The target is large ribosomal subunit protein bL20 from Desulfovibrio desulfuricans. The site is a long, mostly helical surface where arginines are interspersed with leucines, tyrosines and other hydrophobic side chains.

Target sequence: MRVKRGLSGHRRHKKYLTAAKGFRGGRSRLYRTAREAVERSLQYAYVGRKLRKRDFRTLWILRINAGARLSGLSYSRFMHGLKLAGIELNRKVLADLAVYKKDDFAKIVDMAKAALGK

The starting binder is a 64-residue minibinder with two helices joined by a loop: GEEEAEAEIKAIGDQLAAELRELFKNADLDDDEDEERVIAEMDALYDRAIAEMHQVIEDYYASQ

Backbone model:
């Protein structure tokens, strides 16, 4: 009685559940590689372009998204959670926290998660 | 092995970066409808890539 389908079927269900987990808690080499790959996607999108005024909005969105995704929230869910929590930080400030004060940003993501769970 | 799983994860990340570059290349973030579209597409790209990376990791540990 060998059930290989379990892995295939689990892949569909796990895909949705796994997307919510993020990578911050993982300590293994593979989790570190995944975290670095997500972080590097921001650098690739940024470095391949000359920045104009409107490109700063792109940069802010990408920085915020990378930080939220490492903690398991999509950009849209994160921004909605901040609204529910009454946190009024603009995108430039959020983006700066995501890059330069990662511990503080992680706490803000946790606050957004708590607000979404209510 | 672990090296093969690591290579797969890196490839997923490289594909994600390329897709993001294309998505934002022609984005008009001053247009609210286009910004909404771009954010939705960005979320979908990350959802897929992150789910694939987790699947690679889970498959590796299931094989140990």
């Amino acid at each position: 009685m060998r059930v290989k389908r379990g892995l295939s079927g689990h892949r569909r269900h796990k895909k949705y559940l796994t997307a919510a987990k993020g990578f911050r808690g993982g300590r293994s080499r593979l989790y570190r590689t995944a975290r670095e790959a997500v972080e590097r996607s921001l650098q690739y999108a940024y470095v391949g372009r000359k920045l104009r005024k409107r490109d700063f909005r792109t940069l802010w969105i990408l920085r915020i998204n990378a930080g939220a995704r490492l903690s398991g929230l999509s950009y849209s869910r994160f921004m909605h959670g901040l609204k529910l929590a009454g946190i009024e930080l603009n995108r430039k400030v959020l983006a700066d926290l995501a890059v330069y004060k990662k511990d503080d940003f992680a706490k803000i993501v946790d606050m957004a998660k708590a607000a979404l769970g209510k | 092995g672990e090296e093969e799983a690591e290579a797969e994860i890196k490839a997923i990340g490289d594909q994600l970066a390329a897709e993001l570059r294309e998505l934002f290349k022609n984005a008009d973030l001053d247009d609210d409808e286009d910004e909404e579209r771009v954010i939705a597409e960005m979320d979908a790209l990350y959802d897929r890539a992150i789910a694939e990376m987790h699947q690679v990791i889970e498959d590796y540990y299931a094989s140990q």

Every structure and binding outcome here is predicted, and none is measured. Each design edits the parent, meaning the best binder so far. Residues belong to the binder unless marked as the target's.

Design 1 combines E35W and I57F on the second helix. E35 forms salt bridges with target R57 and R91, and I57 rests against target L30 and Y31. Predicted binding is reduced, so both edits are dropped. The binder cannot be placed reliably; lost charge pairing and crowding by the larger rings are both possible causes.

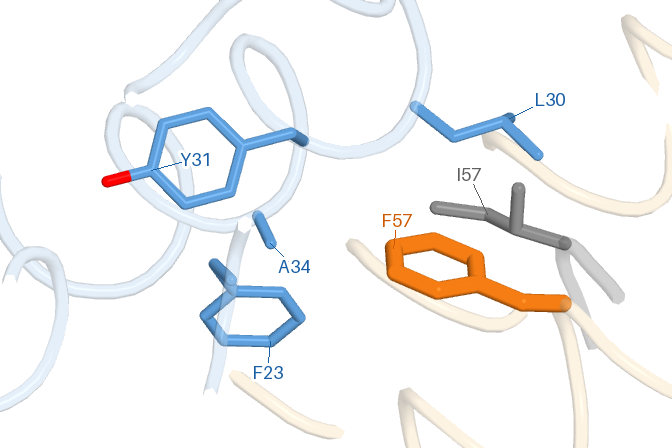
I57F near target F23, L30, Y31 and A34, with the old side chain gray, the new one orange and target residues blue. Each close-up shows one of several predicted models, with close polar atoms joined by dashes; the text goes by what most predictions agree on, which may be fewer bonds.

Design 2 makes E2W and I50F. E2, at the start of the first helix, touches target R29 and L30 and pairs with the arginine's charge; I50, on the second, meets target F23 and R69. Predicted binding is essentially unchanged, and the parent stays. W2 keeps the same neighbors without the salt bridge, while F50 contacts target V38, so gains and losses may cancel.

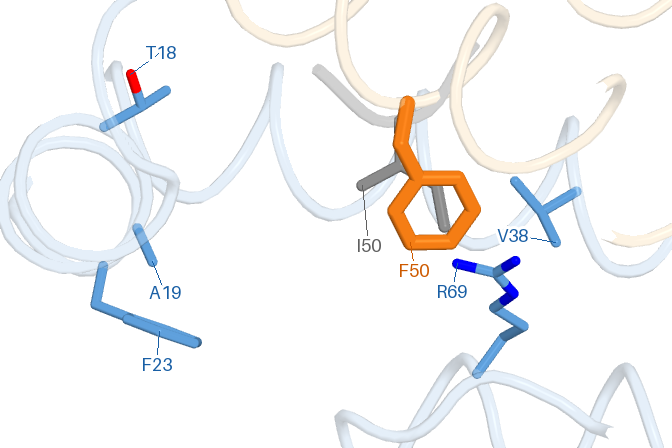
I50F with target T18, A19, F23, V38 and R69.

Design 3 is D34E, at a second-helix position with no consistent target contact. It comes out about level in the prediction and is not kept. E34 finds no lasting partner either, as might be expected of a similar acid outside the interface.

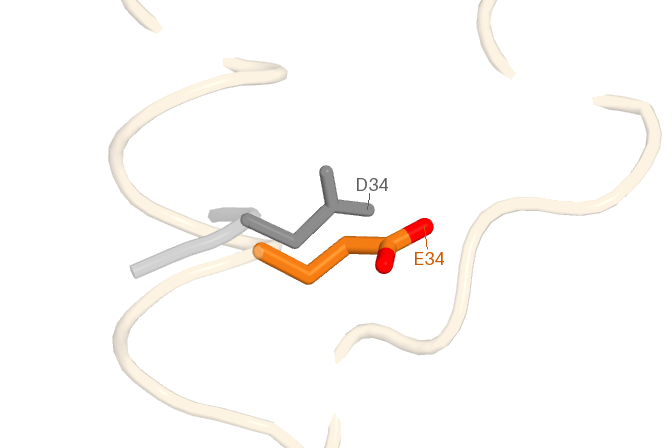
D34E, with no target residue near enough to draw.

Design 4 makes A17L in the first helix, where the alanine lies against target S41 and Y44. Predicted binding is improved, and this becomes the parent. L17 contacts target Y44, D14 gains a salt bridge to target R40, and neither L17 nor L20 now touches target S41. The larger hydrophobic side chain probably covers the tyrosine ring better.

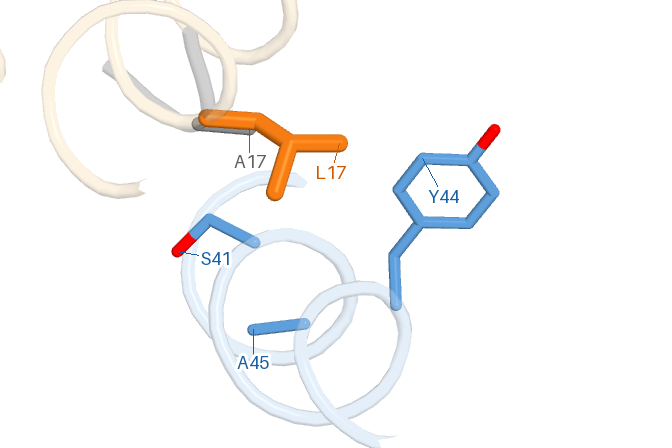
A17L beside target S41, Y44 and A45.

Design 5 pairs L20T with D43L. L20 has no steady partner in this parent, whereas D43, on the second helix, makes a salt bridge to target R69 and hydrogen bonds to target S76 and the backbone of target Y75. The result is a large predicted loss, and the edits are discarded. No dependable binding geometry emerges. Leucine cannot replace the carboxylate's polar bonds, a plausible cause, though L20T may contribute.

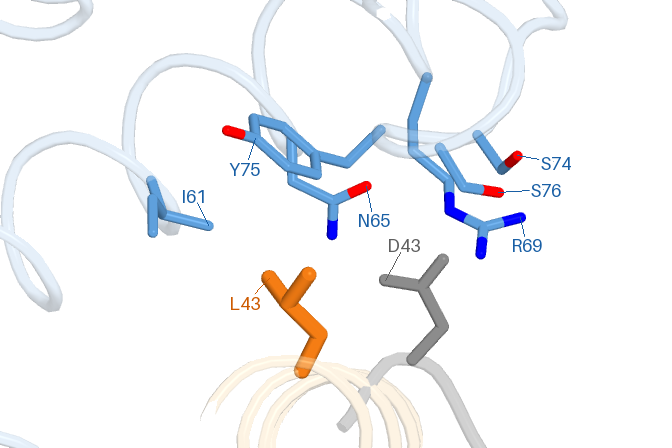
D43L among target I61, N65, R69, S74, Y75 and S76.

Design 6 is F24W, late in the first helix, where the phenyl ring sits against target T58 and L62. It comes out far behind in the prediction, so F24 stays. The new contacts are uncertain, but the indole may be too bulky for this spot.

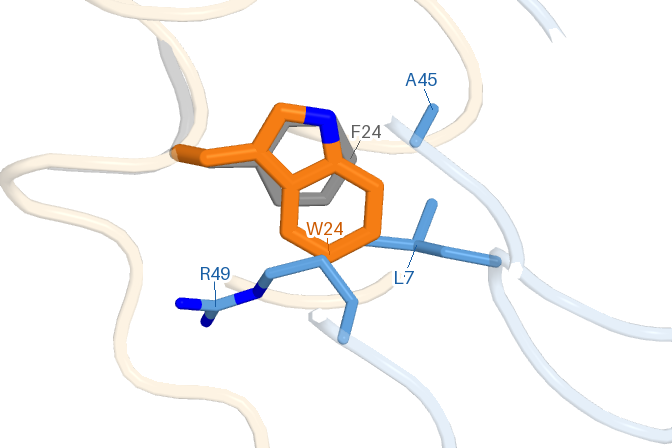
F24W with target L7, A45 and R49, the old binder overlaid on the new pose.

Design 7, F24Y, adds just a hydroxyl to the same ring beside target T58 and L62. Predicted binding is sharply reduced, and the parent stands. The placement is again unreliable. Together, the two replacements suggest a snug hydrophobic site with little tolerance for a larger, more polar ring.

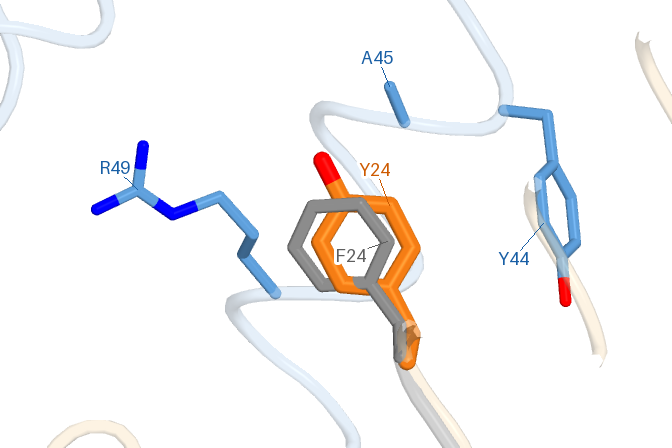
F24Y with target Y44, A45 and R49, the old binder overlaid on the new pose.

Design 8 makes A5L early in the first helix, where the alanine touches target L30. Predicted binding is about the same, and the edit is left behind. L5 reaches that same leucine and no new partner, so its extra bulk appears to add little.

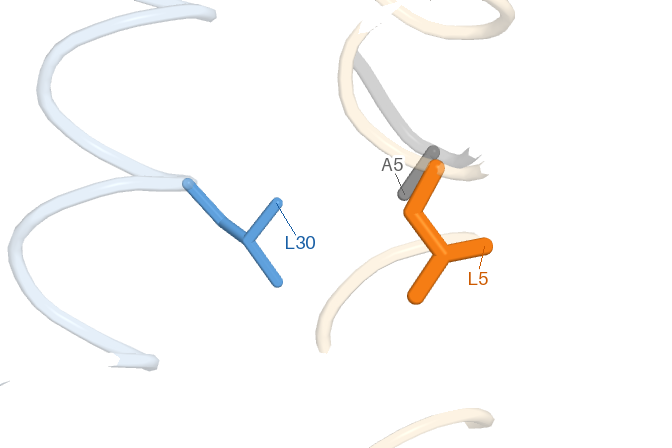
A5L next to target L30.

Design 9 combines D43L and D47S. These aspartates, a helical turn apart, both pair with target R69, and D43 also hydrogen-bonds to target Y75 and S76. The edits are predicted to destabilize the complex greatly and are dropped. The model gives no trustworthy arrangement, but taking both acidic partners from the arginine is a likely cost.

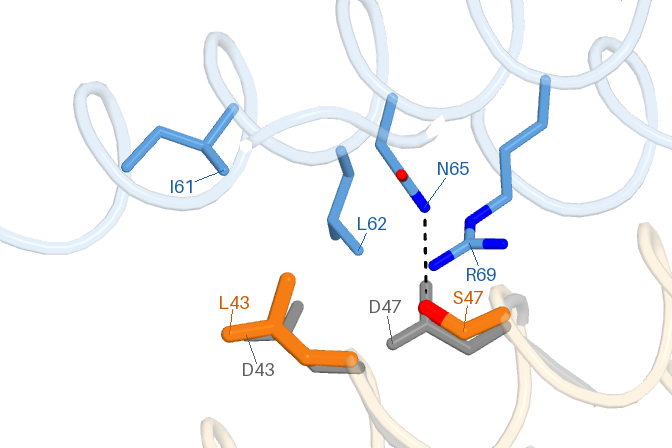
D43L and D47S with target I61, L62, N65 and R69, the old binder overlaid on the new pose.

Design 10 makes D30Q and Y60W. D30, in the loop, forms a salt bridge with target R57; Y60, near the binder's end, leans on target L30. This is a predicted loss, and the parent is retained. With the binder's position unresolved, neutralizing the loop acid and enlarging the ring both remain candidate causes.

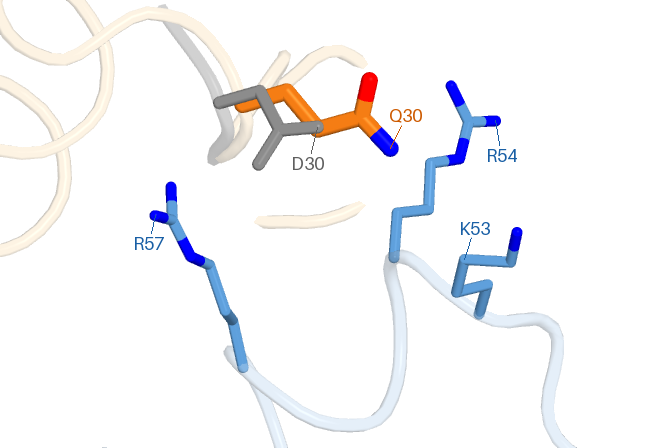
D30Q near target K53, R54 and R57.

Design 11 joins I9F with D43V. I9, on the first helix, nestles among target L30, T33 and A34, while D43 bonds to target R69, Y75 and S76. Predicted binding falls steeply, and neither edit is kept. The contacts cannot be read with confidence. Valine, like leucine, lacks the acid's polar bonds, although crowding by F9 could also matter.

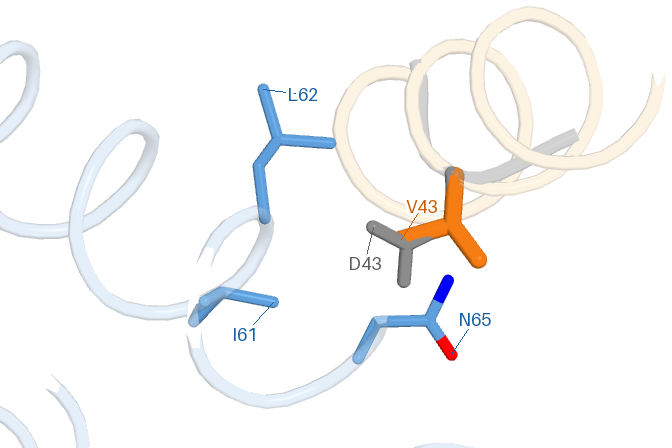
D43V with target I61, L62 and N65, the old binder overlaid on the new pose.

Design 12 is E6I, replacing a first-helix glutamate that pairs with target R29 and hydrogen-bonds to target T33. It comes out behind in the prediction and is set aside. The modelled complex is uncertain, but an isoleucine side chain can make neither bond, which may explain the loss.

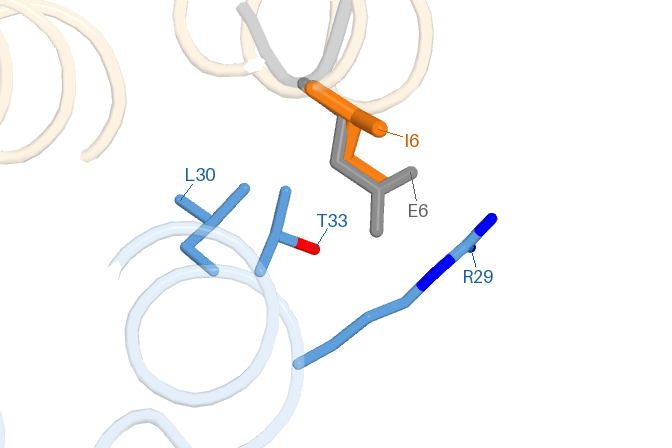
E6I beside target R29, L30 and T33.

Design 13 makes Y46D and H54E on the second helix. Y46 hydrogen-bonds to target S41 and lies along target N65 and R69; H54 touches target F23. Predicted binding is greatly improved, and both edits join A17L in the parent. D46 hydrogen-bonds to target N65 and forms a salt bridge with target R69, while D43 loses its own bridge to that arginine. E54 only grazes target K15, Y16 and L17. The new polar bonds make D46 the likelier contributor, but the edits are not tested separately.

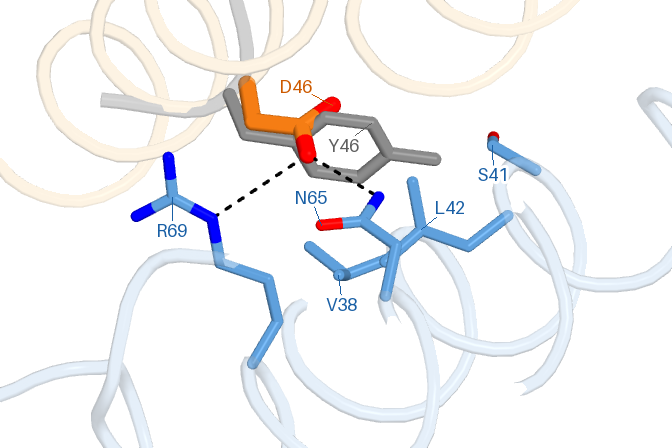
Y46D among target V38, S41, L42, N65 and R69.

Design 14 combines I50D and M53W on the same helix. In this parent, I50 contacts target Y16 and L17, and M53 contacts target A34 and V38. There is a large predicted gain, and both edits are carried forward. The binder shifts on the target. D50 bridges to target R35 and R69 and hydrogen-bonds to target Y31, while W53 spreads across target Y31, A34, R35 and V38. On the first helix, L16 and L17 gain contact with target V38, as E2 and A5 leave target L30. An acid between arginines and a broad ring on the adjoining surface both seem well matched, though their shares of the gain are unknown.

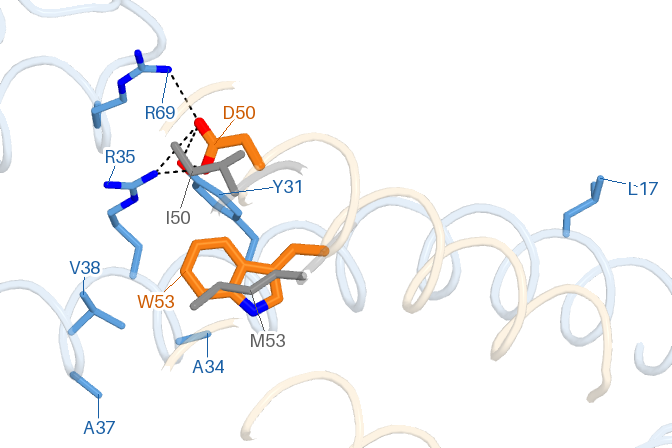
M53W and I50D with target Y31, A34, R35, V38 and R69.

Design 15 is D43Q alone. D43 now pairs with target R69 again and hydrogen-bonds to target S76. Predicted binding is greatly reduced, so the aspartate stays. No reliable placement is found, but this edit isolates the position: even a polar replacement fares poorly. Aspartate's charge, short reach or both probably matter, consistent with the leucine and valine designs.

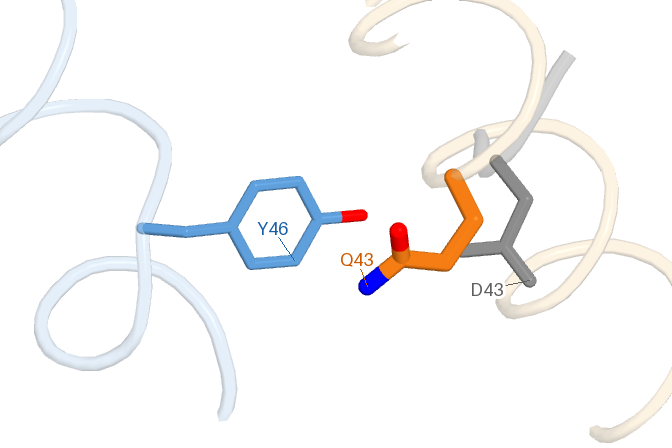
D43Q with the target's Y46, the old binder overlaid on the new pose.

Design 16 makes D46W and Y61M. D46 pairs with target R35 and R69 and hydrogen-bonds to target N65, though it sits near the like charge of target E39. Y61, at the end of the second helix, covers target F23, G26 and R27. The design comes out far behind in the prediction and is discarded. W46 contacts target V38, N65, A66 and R69, and M61 meets target A19, F23 and R27. Nonpolar contact at position 46 probably cannot repay the lost salt bridges, although removing the Y61 ring may also cost something.

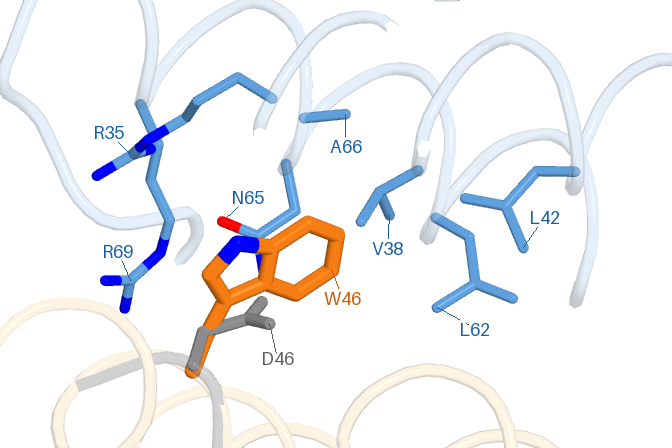
D46W among target R35, V38, N65, A66 and R69.

Design 17 pairs D46T with W53M, changing the acid between target R35 and R69 and the ring over target Y31, A34, R35 and V38. The predicted loss is large, and the parent holds. T46 touches target R69 without a salt bridge, and M53 reaches only target A34 and V38. The binder shifts, taking L16 and L17 off target V38. Lost charge pairing and a smaller contact surface may both contribute.

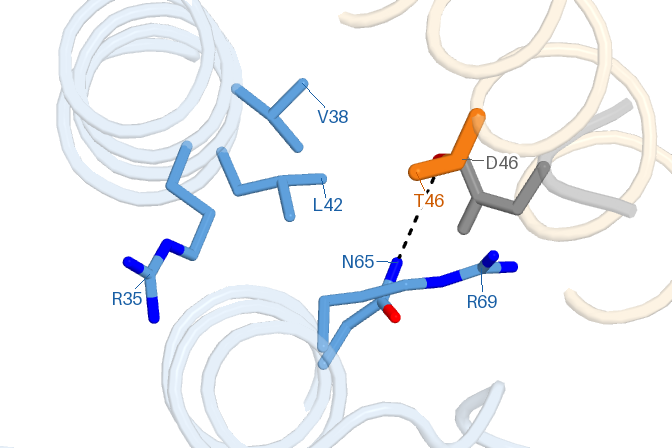
D46T with target R35, V38, L42, N65 and R69.

Design 18 makes E35Y and E54Q. E35 forms salt bridges with target R57 and R91, and E54 with target R27. Predicted binding is effectively unchanged, and the edits are not adopted. Y35 hydrogen-bonds to target Y75, while Q54 just brushes target F23. Either these salt bridges add little or the new contacts compensate for them.

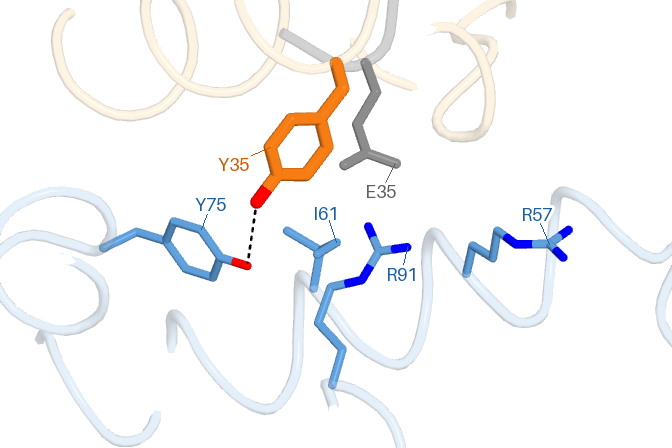
E35Y near target R57, I61, Y75 and R91.

The best binder overall is design 14, which carries A17L, Y46D, I50D, M53W and H54E and comes out far ahead of the start in the prediction. Its modelled interface is confident.

Final sequence: GEEEAEAEIKAIGDQLLAELRELFKNADLDDDEDEERVIAEMDALDDRADAEWEQVIEDYYASQ

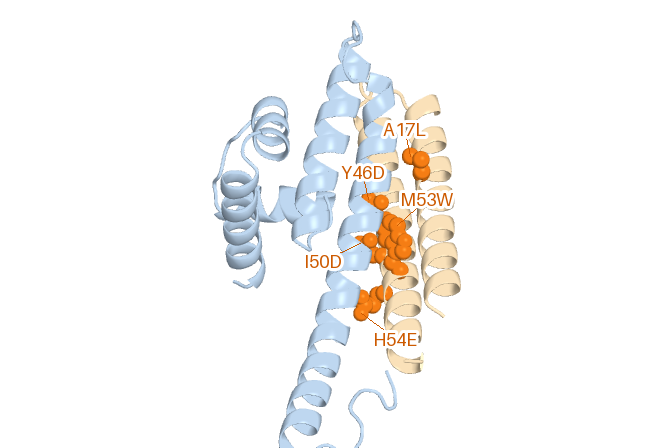
The whole final complex, with the target pale blue, the binder pale orange and side chains that differ from the start as orange spheres.

Against this target, the predictions favor short acids along the binder's second helix. D43, D46, D47 and D50 surround target R69, with D46 and D50 also reaching target R35, and the group makes hydrogen bonds to target Y31, N65 and S76. The evidence is most direct for D43, since the others change only in paired edits.

They also favor fitted hydrophobic side chains around that cluster: leucine at 17 against target V38 and L42, phenylalanine at 24 against target T58, I61 and L62, and, together with D50, tryptophan at 53 over target Y31 and V38. The changes to avoid are neutral replacements at 43, tyrosine or tryptophan at 24, and probably removal of the acid at 46. Results on an earlier parent also argue for keeping E6 and, less certainly, D30. Extra bulk at 2 or 5 and a longer acid at 34 bring no predicted gain, while 35 and 54 together tolerate tyrosine and glutamine.